# A nanobody against a Myxococcus nuclear transport factor 2 family protein

The target is a nuclear transport factor 2 family protein from Myxococcus.

Target sequence: MSPFAATLLATWLTAAPTDDLEAIRARVADYTEGVKSGDAARLQRAFHTEAKLLHVEPDGRLDIRPSSDFIQSAVQAPVPESEASVLQVDLHGSAAIVKVAMRTRRWSFIDYLTLLKVEGQWTIVNKAYHRAPRTNEDQRGAGP

Starting nanobody sequence: EVQLVESGGGLVQAGGSLRLSCVASGIIISDDALAWYRQPPGNERDWVATINGDKLFYADSVKGRFTVSRDNAKNTLYLQMNSLEPEDTATYYCWDHFNRIWGQGTLVTVSS

In silico complex, binder last:
């Protein structure tokens, strides 16, 4: 008389959304740290080759900039004093939107990054953003 | 108000030379990354050259022919253009990277 020995099979590792969130945060960090250091390899990992950066000029016109031009410019003019914060991550399946606040000495940016999982890799396929001059109120956030 | 004003454009024969100037007001250019762009007729604006501190960068199409420089005492950026070709015909713009300001442009026409 032999009782069936139950083989304990535990599968503790399942959270695909957690893996996706880590990958998305890493790709966004490639963007923000790439700007800070002027790192072409990081910026090329961050942005899809077809990505555009878009904003509205003060006169109301749409400005569209290819990611290749942005990367070239960022490599030539790093912004080591920049500060970036991820404000929101909205992930669903193979698509995500990430809101980033970025500040330089003279400017505040709010970026809306659209990411897609292209051939298994998360990449920024679009950046729509708002740019505003920094004010004294913006600067008071540092505090004594 | 921050302004960039280009000058020195004009008509020149192929093989000739021009020097463009970009005079800045309302900023101190020694603290900035400054660039030249150009827009050929009917085309998009293309990067030409950048100066950032002691680092100089050039588009492949102008290497060896164009030299970017600045005079901090005059708050002026320069583009020396030698061995000009008809393909260099464009409106040339000065760009301040950190202030995100364009100049009005100066037209360069290179005739064959």
């Amino acid at each position: 008389m032999s009782p069936f020995a139950a083989t304990l099979l535990a599968t503790w590792l399942t959270a695909a959304p957690t893996d996706d969130l880590e990958a998305i945060r890493a790709r966004v960090a490639d963007y923000t740290e790439g700007v800070k250091s002027g790192d072409a390899a990081r910026l090329q990992r961050a942005f899809h080759t077809e990505a555009k950066l878009l904003h509205v000029e003060p006169d109301g016109r749409l400005d569209i900039r290819p990611s290749s031009d942005f990367i070239q410019s960022a490599v030539q003019a790093p912004v080591p004093e920049s500060e970036a914060s991820v404000l929101q991550v909205d992930l669903h399946g193979s698509a995500a939107i990430v809101k980033v606040a970025m500040r330089t000495r003279r400017w505040s940016f709010i970026d809306y990054l659209t990411l897609l999982k292209v051939e298994g890799q998360w990449t920024i396929v679009n950046k729509a953003y708002h740019r505003a001059p920094r004010t004294n109120e913006d600067q008071r956030g540092a505090g004594p | 108000e921050v302004q960039l004003v280009e000058s020195g454009g004009g008509l020149v024969q192929a093989g000739g030379s021009l020097r463009l100037s970009c005079v800045a007001s309302g900023i101190i250019i020694s603290d900035d990354a400054l660039a030249w762009y150009r827009q050929p007729p009917g085309n998009e604006r293309d990067w030409v050259a950048t100066i950032n501190g002691d680092k100089l960068f050039y588009a492949d199409s102008v290497k060896g022919r164009f030299t970017v420089s600045r005079d901090n005492a005059k708050n002026t950026l320069y583009l020396q253009m030698n061995s000009l070709e008809p393909e260099d015909t464009a409106t040339y713009y000065c760009w301040d990277h950190f202030n995100r300001i364009w100049g009005q442009g100066t037209l360069v026409t290179v005739s064959s």

All structures here are computed, and each outcome reflects a predicted interface rather than a measured affinity.

## CDR3 and the target's helix and strands

Trial 1 changes H to Q at position 97, in the binder's CDR3 (numbering runs sequentially along each chain, with no antibody scheme). Predicted binding is weaker. The histidine rests against target S73 and A77, where a helix gives way to a loop. The glutamine variant cannot be placed reliably, so we can only suspect that a flexible amide is a poor substitute for the flat ring. The starting design remains the template, meaning the best design so far, on which each trial is built and against which it is judged.

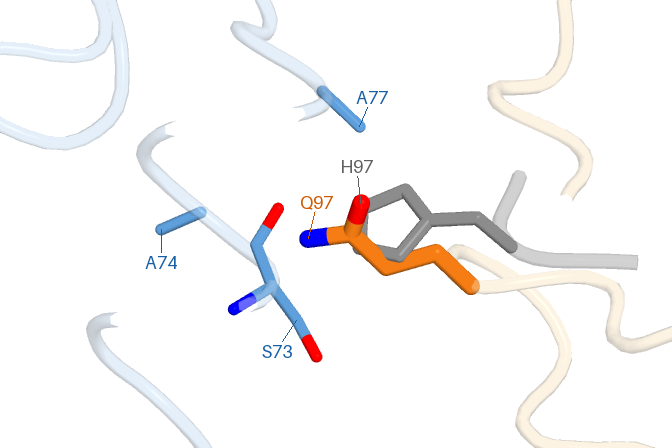
H to Q at binder position 97, with the old side chain in gray, the new one in orange, and target S73, A74 and A77 in blue. Throughout, dashed lines are the polar contacts of just the one model drawn; a bond that most other predictions lack is treated as absent in the text.

Trial 2 changes R to I at position 100, also in CDR3, and the design ranks better. The arginine lies against target W107 and R131, which puts its positive charge close to those of target R65 and R131. Isoleucine packs against target F109 and R131, and its backbone forms a hydrogen bond to R131. The likely gain is relief from repulsion, along with a hydrocarbon surface that suits an aromatic ring and the aliphatic stem of an arginine. I100 enters the template.

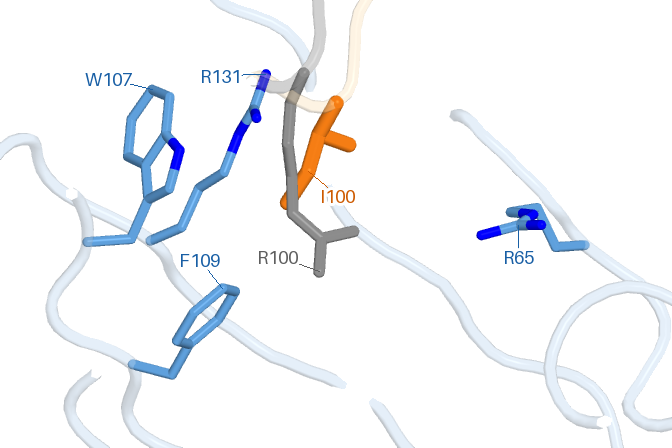
R to I at binder position 100, with target R65, W107, F109 and R131.

## CDR1 and CDR2 at target R106 and Q76

In trial 3, D to E at position 32 in CDR1 is expected to help. Both acids form a salt bridge with target R106, so the extra methylene may simply let the charges meet more comfortably. Meanwhile binder I100 loses its contact with target F109 and its backbone hydrogen bond to R131, so the contacts alone do not account for the gain. E32 is carried forward.

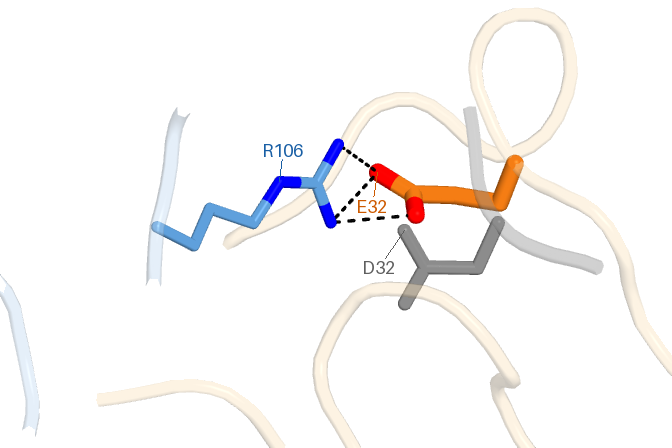
D to E at binder position 32, with target R106.

Trial 4, F to P at position 57 in CDR2, ranks far worse. Phenylalanine covers Q76 on the target helix, whereas proline hardly reaches it. Losing that cover is a plausible cause, and proline may also strain the local backbone. Elsewhere, binder H97 gains a hydrogen bond to the backbone of target A77, and I100 recovers its F109 contact and its hydrogen bond to R131. These do not compensate, and the template keeps F57.

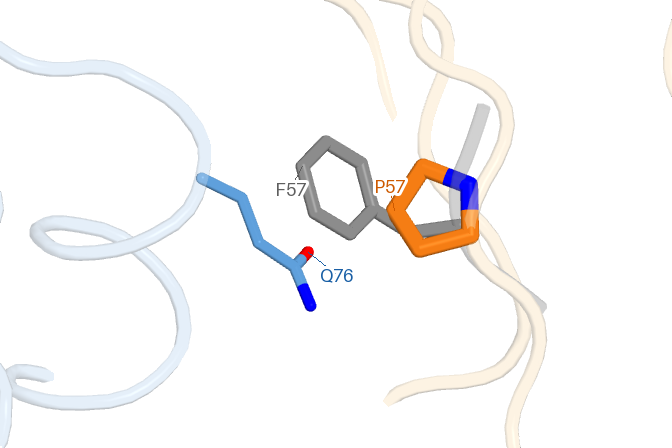
F to P at binder position 57, with target Q76.

Trial 5 combines E to Q at position 32 with D to Q at position 96 in CDR3. Predicted binding is much weaker. In the template, E32 pairs with target R106 and D96 just grazes the same arginine; the variant has no dependable binding geometry. Both edits remove a negative charge near a positive one, which suggests an electrostatic cost, though the trial cannot divide the blame. Both acids stay.

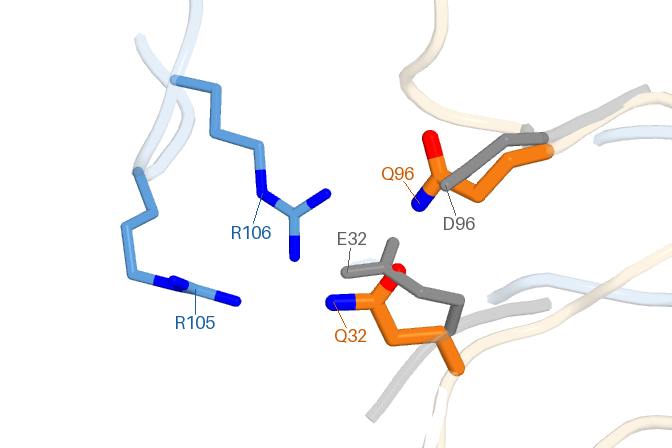
E to Q at binder position 32 and D to Q at position 96, overlaid on the template's pose, with target R105 and R106.

## CDR1 beside target A77 and R106

Trial 6 changes A to V at position 33 in CDR1, and the result is expected to be a much weaker binder. The alanine sits against A77 in the target loop. Valine adds only modest bulk, yet the prediction no longer settles on a trustworthy complex. With no new contacts to inspect, the reason it fares so badly on this template is unclear. The edit is not carried forward from this trial.

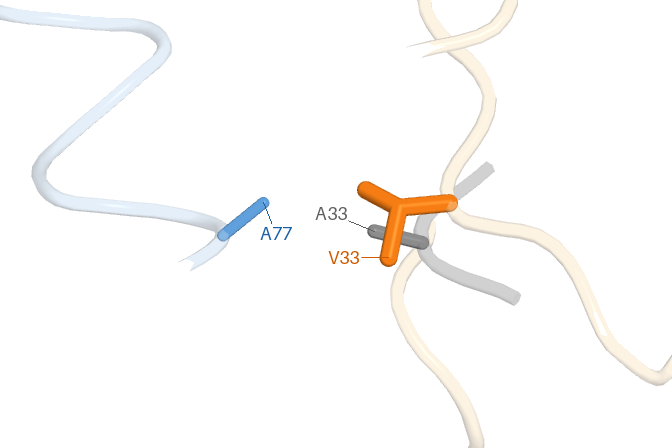
A to V at binder position 33, with target A77.

Trial 7 takes A to M at position 33 and ranks far worse. The compact contact between the binder's alanine and target A77 gives way to an uncertain pose. Methionine is much longer than alanine and may need more room than it finds beside the end of the target helix. The template is unchanged.

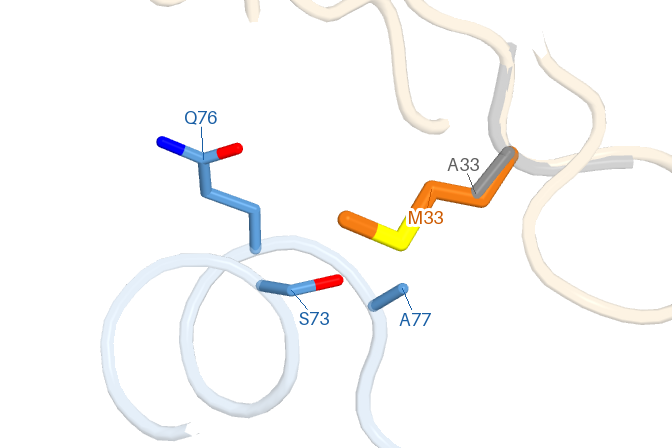
A to M at binder position 33, overlaid on the template's pose, with target S73, Q76 and A77.

In trial 8, E to Y at position 32 is expected to hurt badly. Tyrosine can in principle stack against an arginine, but it cannot reproduce the glutamate's salt bridge to target R106, and no convincing alternative arrangement emerges. This edit is made alone, so it points more directly than trial 5 to a need for the acid. E32 stays.

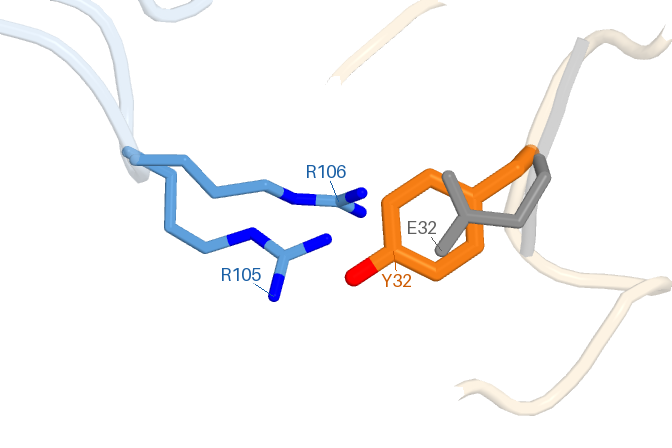
E to Y at binder position 32, overlaid on the template's pose, with target R105 and R106.

Trial 9 pairs A to F at position 33 with W to N at position 95 in CDR3. The design ranks far worse, and its placement on the target is unreliable. A phenyl ring could crowd the spot where alanine meets target A77. Binder W95 has no consistent contact with the target, but a large aromatic at the base of CDR3 may support the loop itself. Either edit could be responsible, and neither is kept.

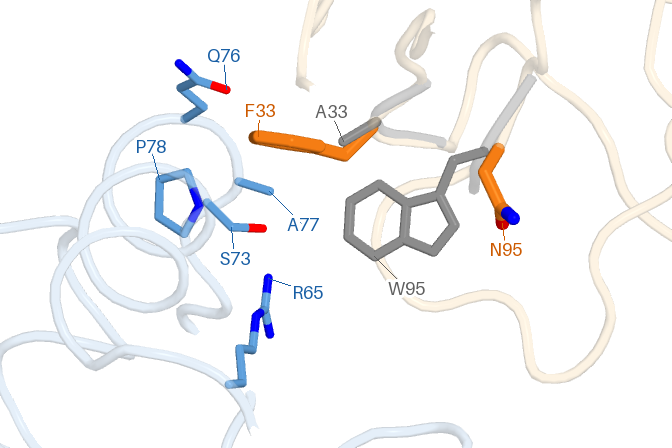
A to F at binder position 33 and W to N at position 95, overlaid on the template's pose, with target R65, S73, Q76, A77 and P78.

## CDR1 and CDR3 around target R106, W107 and R131

Trial 10 changes E to H at position 32 and I to Q at position 100, and predicted binding is much weaker. Histidine offers no negative charge to target R106, while glutamine puts a polar amide where isoleucine lies against target W107 and R131. Both could be costly, but the modelled complex is too uncertain to show new contacts, and the two effects cannot be separated. The template keeps E32 and I100.

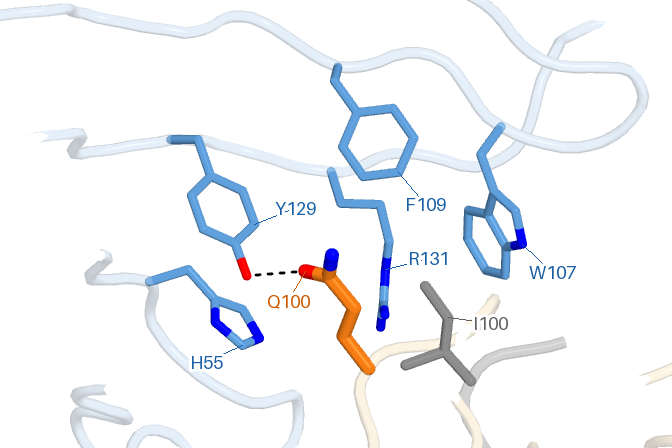
I to Q at binder position 100, with target H55, W107, F109, Y129 and R131.

Trial 11, I to L at position 100, is expected to give a stronger binder. In the template, isoleucine touches target W107 and R131. Leucine keeps those, reaches F109 as well, and restores the backbone hydrogen bond to R131. The two side chains are isomers, so the gain probably comes from shape: branching farther from the backbone seems to fit this patch better. Binder Y37, in the framework, also comes to rest against target D69 and hydrogen-bonds to it, which may contribute. L100 joins the template.

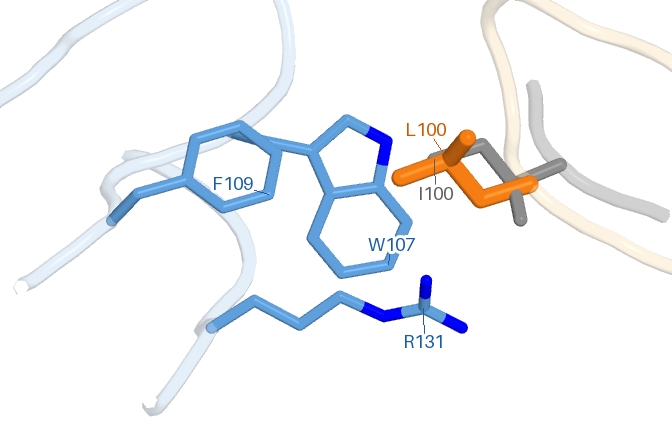
I to L at binder position 100, with target W107, F109 and R131.

With E to L at position 32, trial 12 ranks far worse. Leucine has roughly the bulk of glutamate but no way to pair with the charge on target R106, and the variant finds no well-defined position. Every design with a neutral residue here has fared badly, whether polar, aromatic or aliphatic, so charge is the simplest explanation. The glutamate is retained.

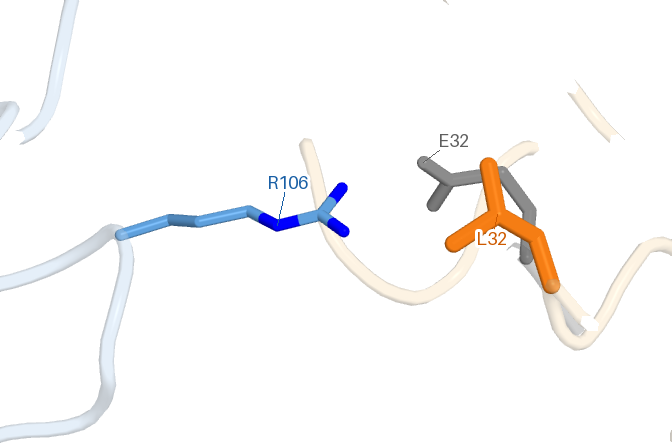
E to L at binder position 32, overlaid on the template's pose, with target R106.

Trial 13 combines A to V at position 33 with L to Y at position 100. Predicted binding is stronger. In this template A33 only brushes target A77, and valine makes a fuller contact. Tyrosine lies against target W107, F109 and R131, as leucine does, but without the backbone hydrogen bond; its ring is a reasonable partner for aromatic and guanidinium groups. Nearby, binder F98 gains a contact with target V79, while N99 stops packing against target R106.

The same valine ranks far worse in trial 6, where position 100 is isoleucine, so its effect appears to depend on the rest of the interface. Perhaps the binder now sits a little differently and leaves room for it. Neither edit is tested alone on this template, so the credit belongs to the pair, and both V33 and Y100 are carried forward.

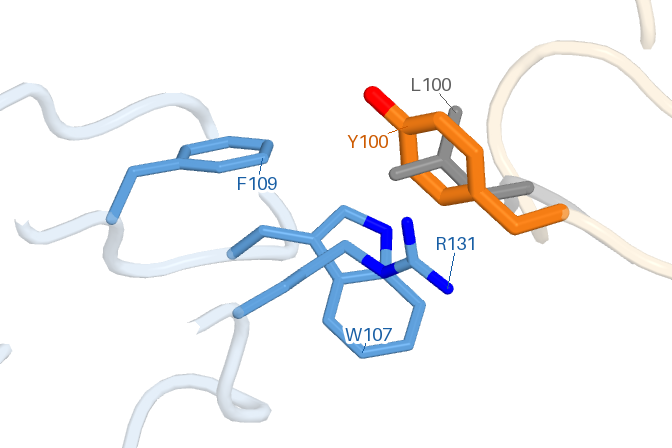
L to Y at binder position 100, with target W107, F109 and R131.

Trial 14 changes L to M at position 34 in CDR1 and leaves predicted binding about the same. Neither residue makes a persistent contact with the target. This position usually points into the nanobody's core, where one hydrophobic side chain can plausibly stand in for another of similar size. The template keeps L34.

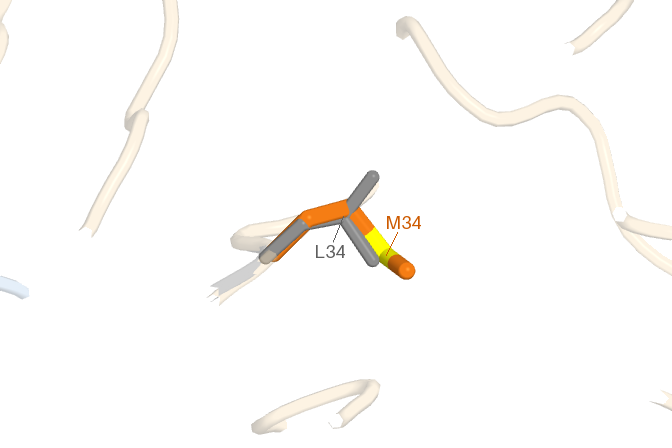
L to M at binder position 34, with no target residue close enough to be drawn.

## CDR3 positions 99 and 100 along the target strands

In trial 15, Y to S at position 100 makes predicted binding much weaker. Serine forms a hydrogen bond to target R131, but gives up the tyrosine's packing across W107, F109 and R131. A small polar contact seems to be worth much less here than covering that surface. Y100 stays.

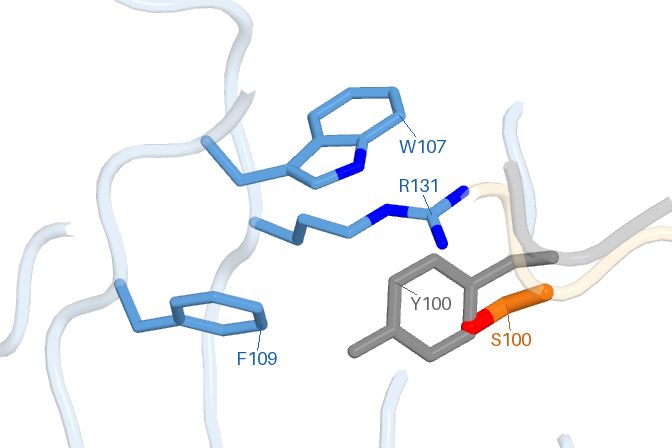
Y to S at binder position 100, with target W107, F109 and R131.

Trial 16, Y to G at position 100, ranks worse. Glycine leaves target W107 and F109 uncovered and makes only glancing contact with R131. The effect spreads along CDR3: F98 loses its contacts with target A77 and V79, while the backbone of N99 gains a hydrogen bond to R131. Lost packing is again the likely cost. That new bond, or glycine's flexibility, might explain why the penalty is smaller than with serine. The template keeps its tyrosine.

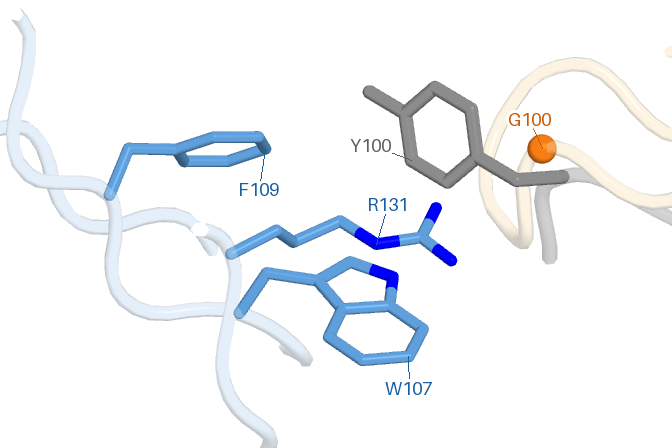
Y to G at binder position 100, with target W107, F109 and R131.

Trial 17 changes F to L at position 57 and N to F at position 99, which together are expected to hurt severely. Leucine still rests on target Q76, and the new phenylalanine lies against target R106 in place of the hydrogen bond that N99 makes to it in this template. Binder Y37 also loses its hydrogen bond to target D69, and F98 its contact with V79. The lost polar bonds could matter, as could the smaller side chain over Q76, but the trial does not isolate either. Both edits are dropped.

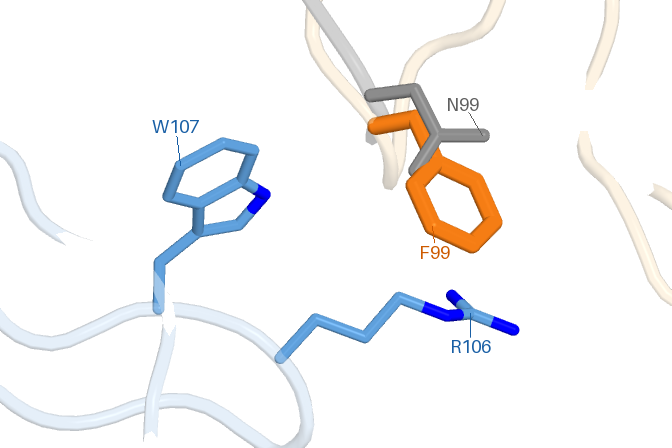
N to F at binder position 99, with target R106 and W107.

Trial 18 changes N to I at position 99, and the design is expected to be a much weaker binder. Isoleucine's side chain cannot make the asparagine's hydrogen bond to target R106, and the variant has no credible docked arrangement. Together with trial 17, this suggests that the position prefers a polar residue, although asparagine may also allow a loop shape that bulkier residues resist. N99 is retained.

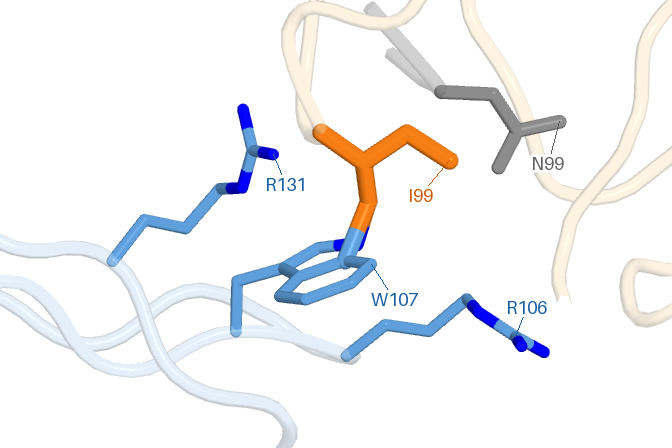
N to I at binder position 99, with target R106, W107 and R131.

## The interface as a whole

The best design is the template from trial 13, which ranks far better than the start and has a confidently predicted interface. Its net edits are D to E at position 32, A to V at position 33 and R to Y at position 100.

Final nanobody sequence: EVQLVESGGGLVQAGGSLRLSCVASGIIISDEVLAWYRQPPGNERDWVATINGDKLFYADSVKGRFTVSRDNAKNTLYLQMNSLEPEDTATYYCWDHFNYIWGQGTLVTVSS

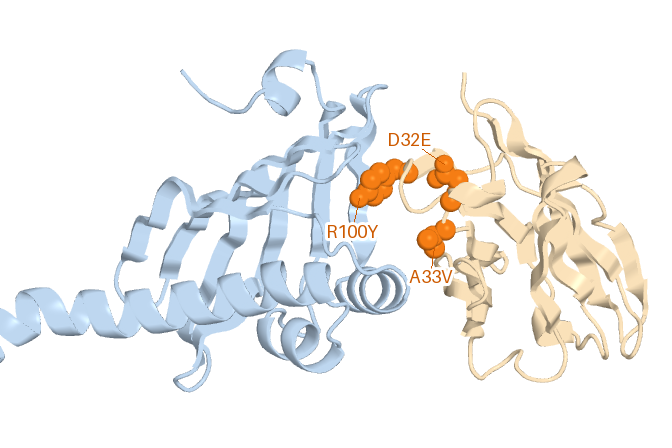
The whole final complex, with the target in pale blue, the binder in pale orange, and the side chains that differ from the start as orange spheres.

Over target W107, F109 and R131, the predictions favor a sizeable, uncharged, largely hydrophobic side chain at binder position 100: leucine does well, and tyrosine in company with V33 does best. At target R106 they favor an acid at position 32, glutamate over aspartate, supported by a hydrogen bond from N99. Binder F98 links these regions to the target loop, lying against A77, V79 and R106 while its backbone bonds to W107.

Along the target helix, the predictions favor keeping the rings of H97, against S73 and A77, and F57, against Q76. Position 33, facing target A77, suits a small nonpolar residue, with the choice between alanine and valine depending on context. Binder Y37 meets target D69, W47 meets Q72 and Q76, and T50 and N52 hydrogen-bond to Q76, although these residues, like F98, are never edited and their importance is untested.

The predictions disfavor a positive charge or a very small residue at position 100, a neutral residue at 32, a long or bulky one at 33, proline at 57, glutamine at 97 and a hydrophobic replacement at 99.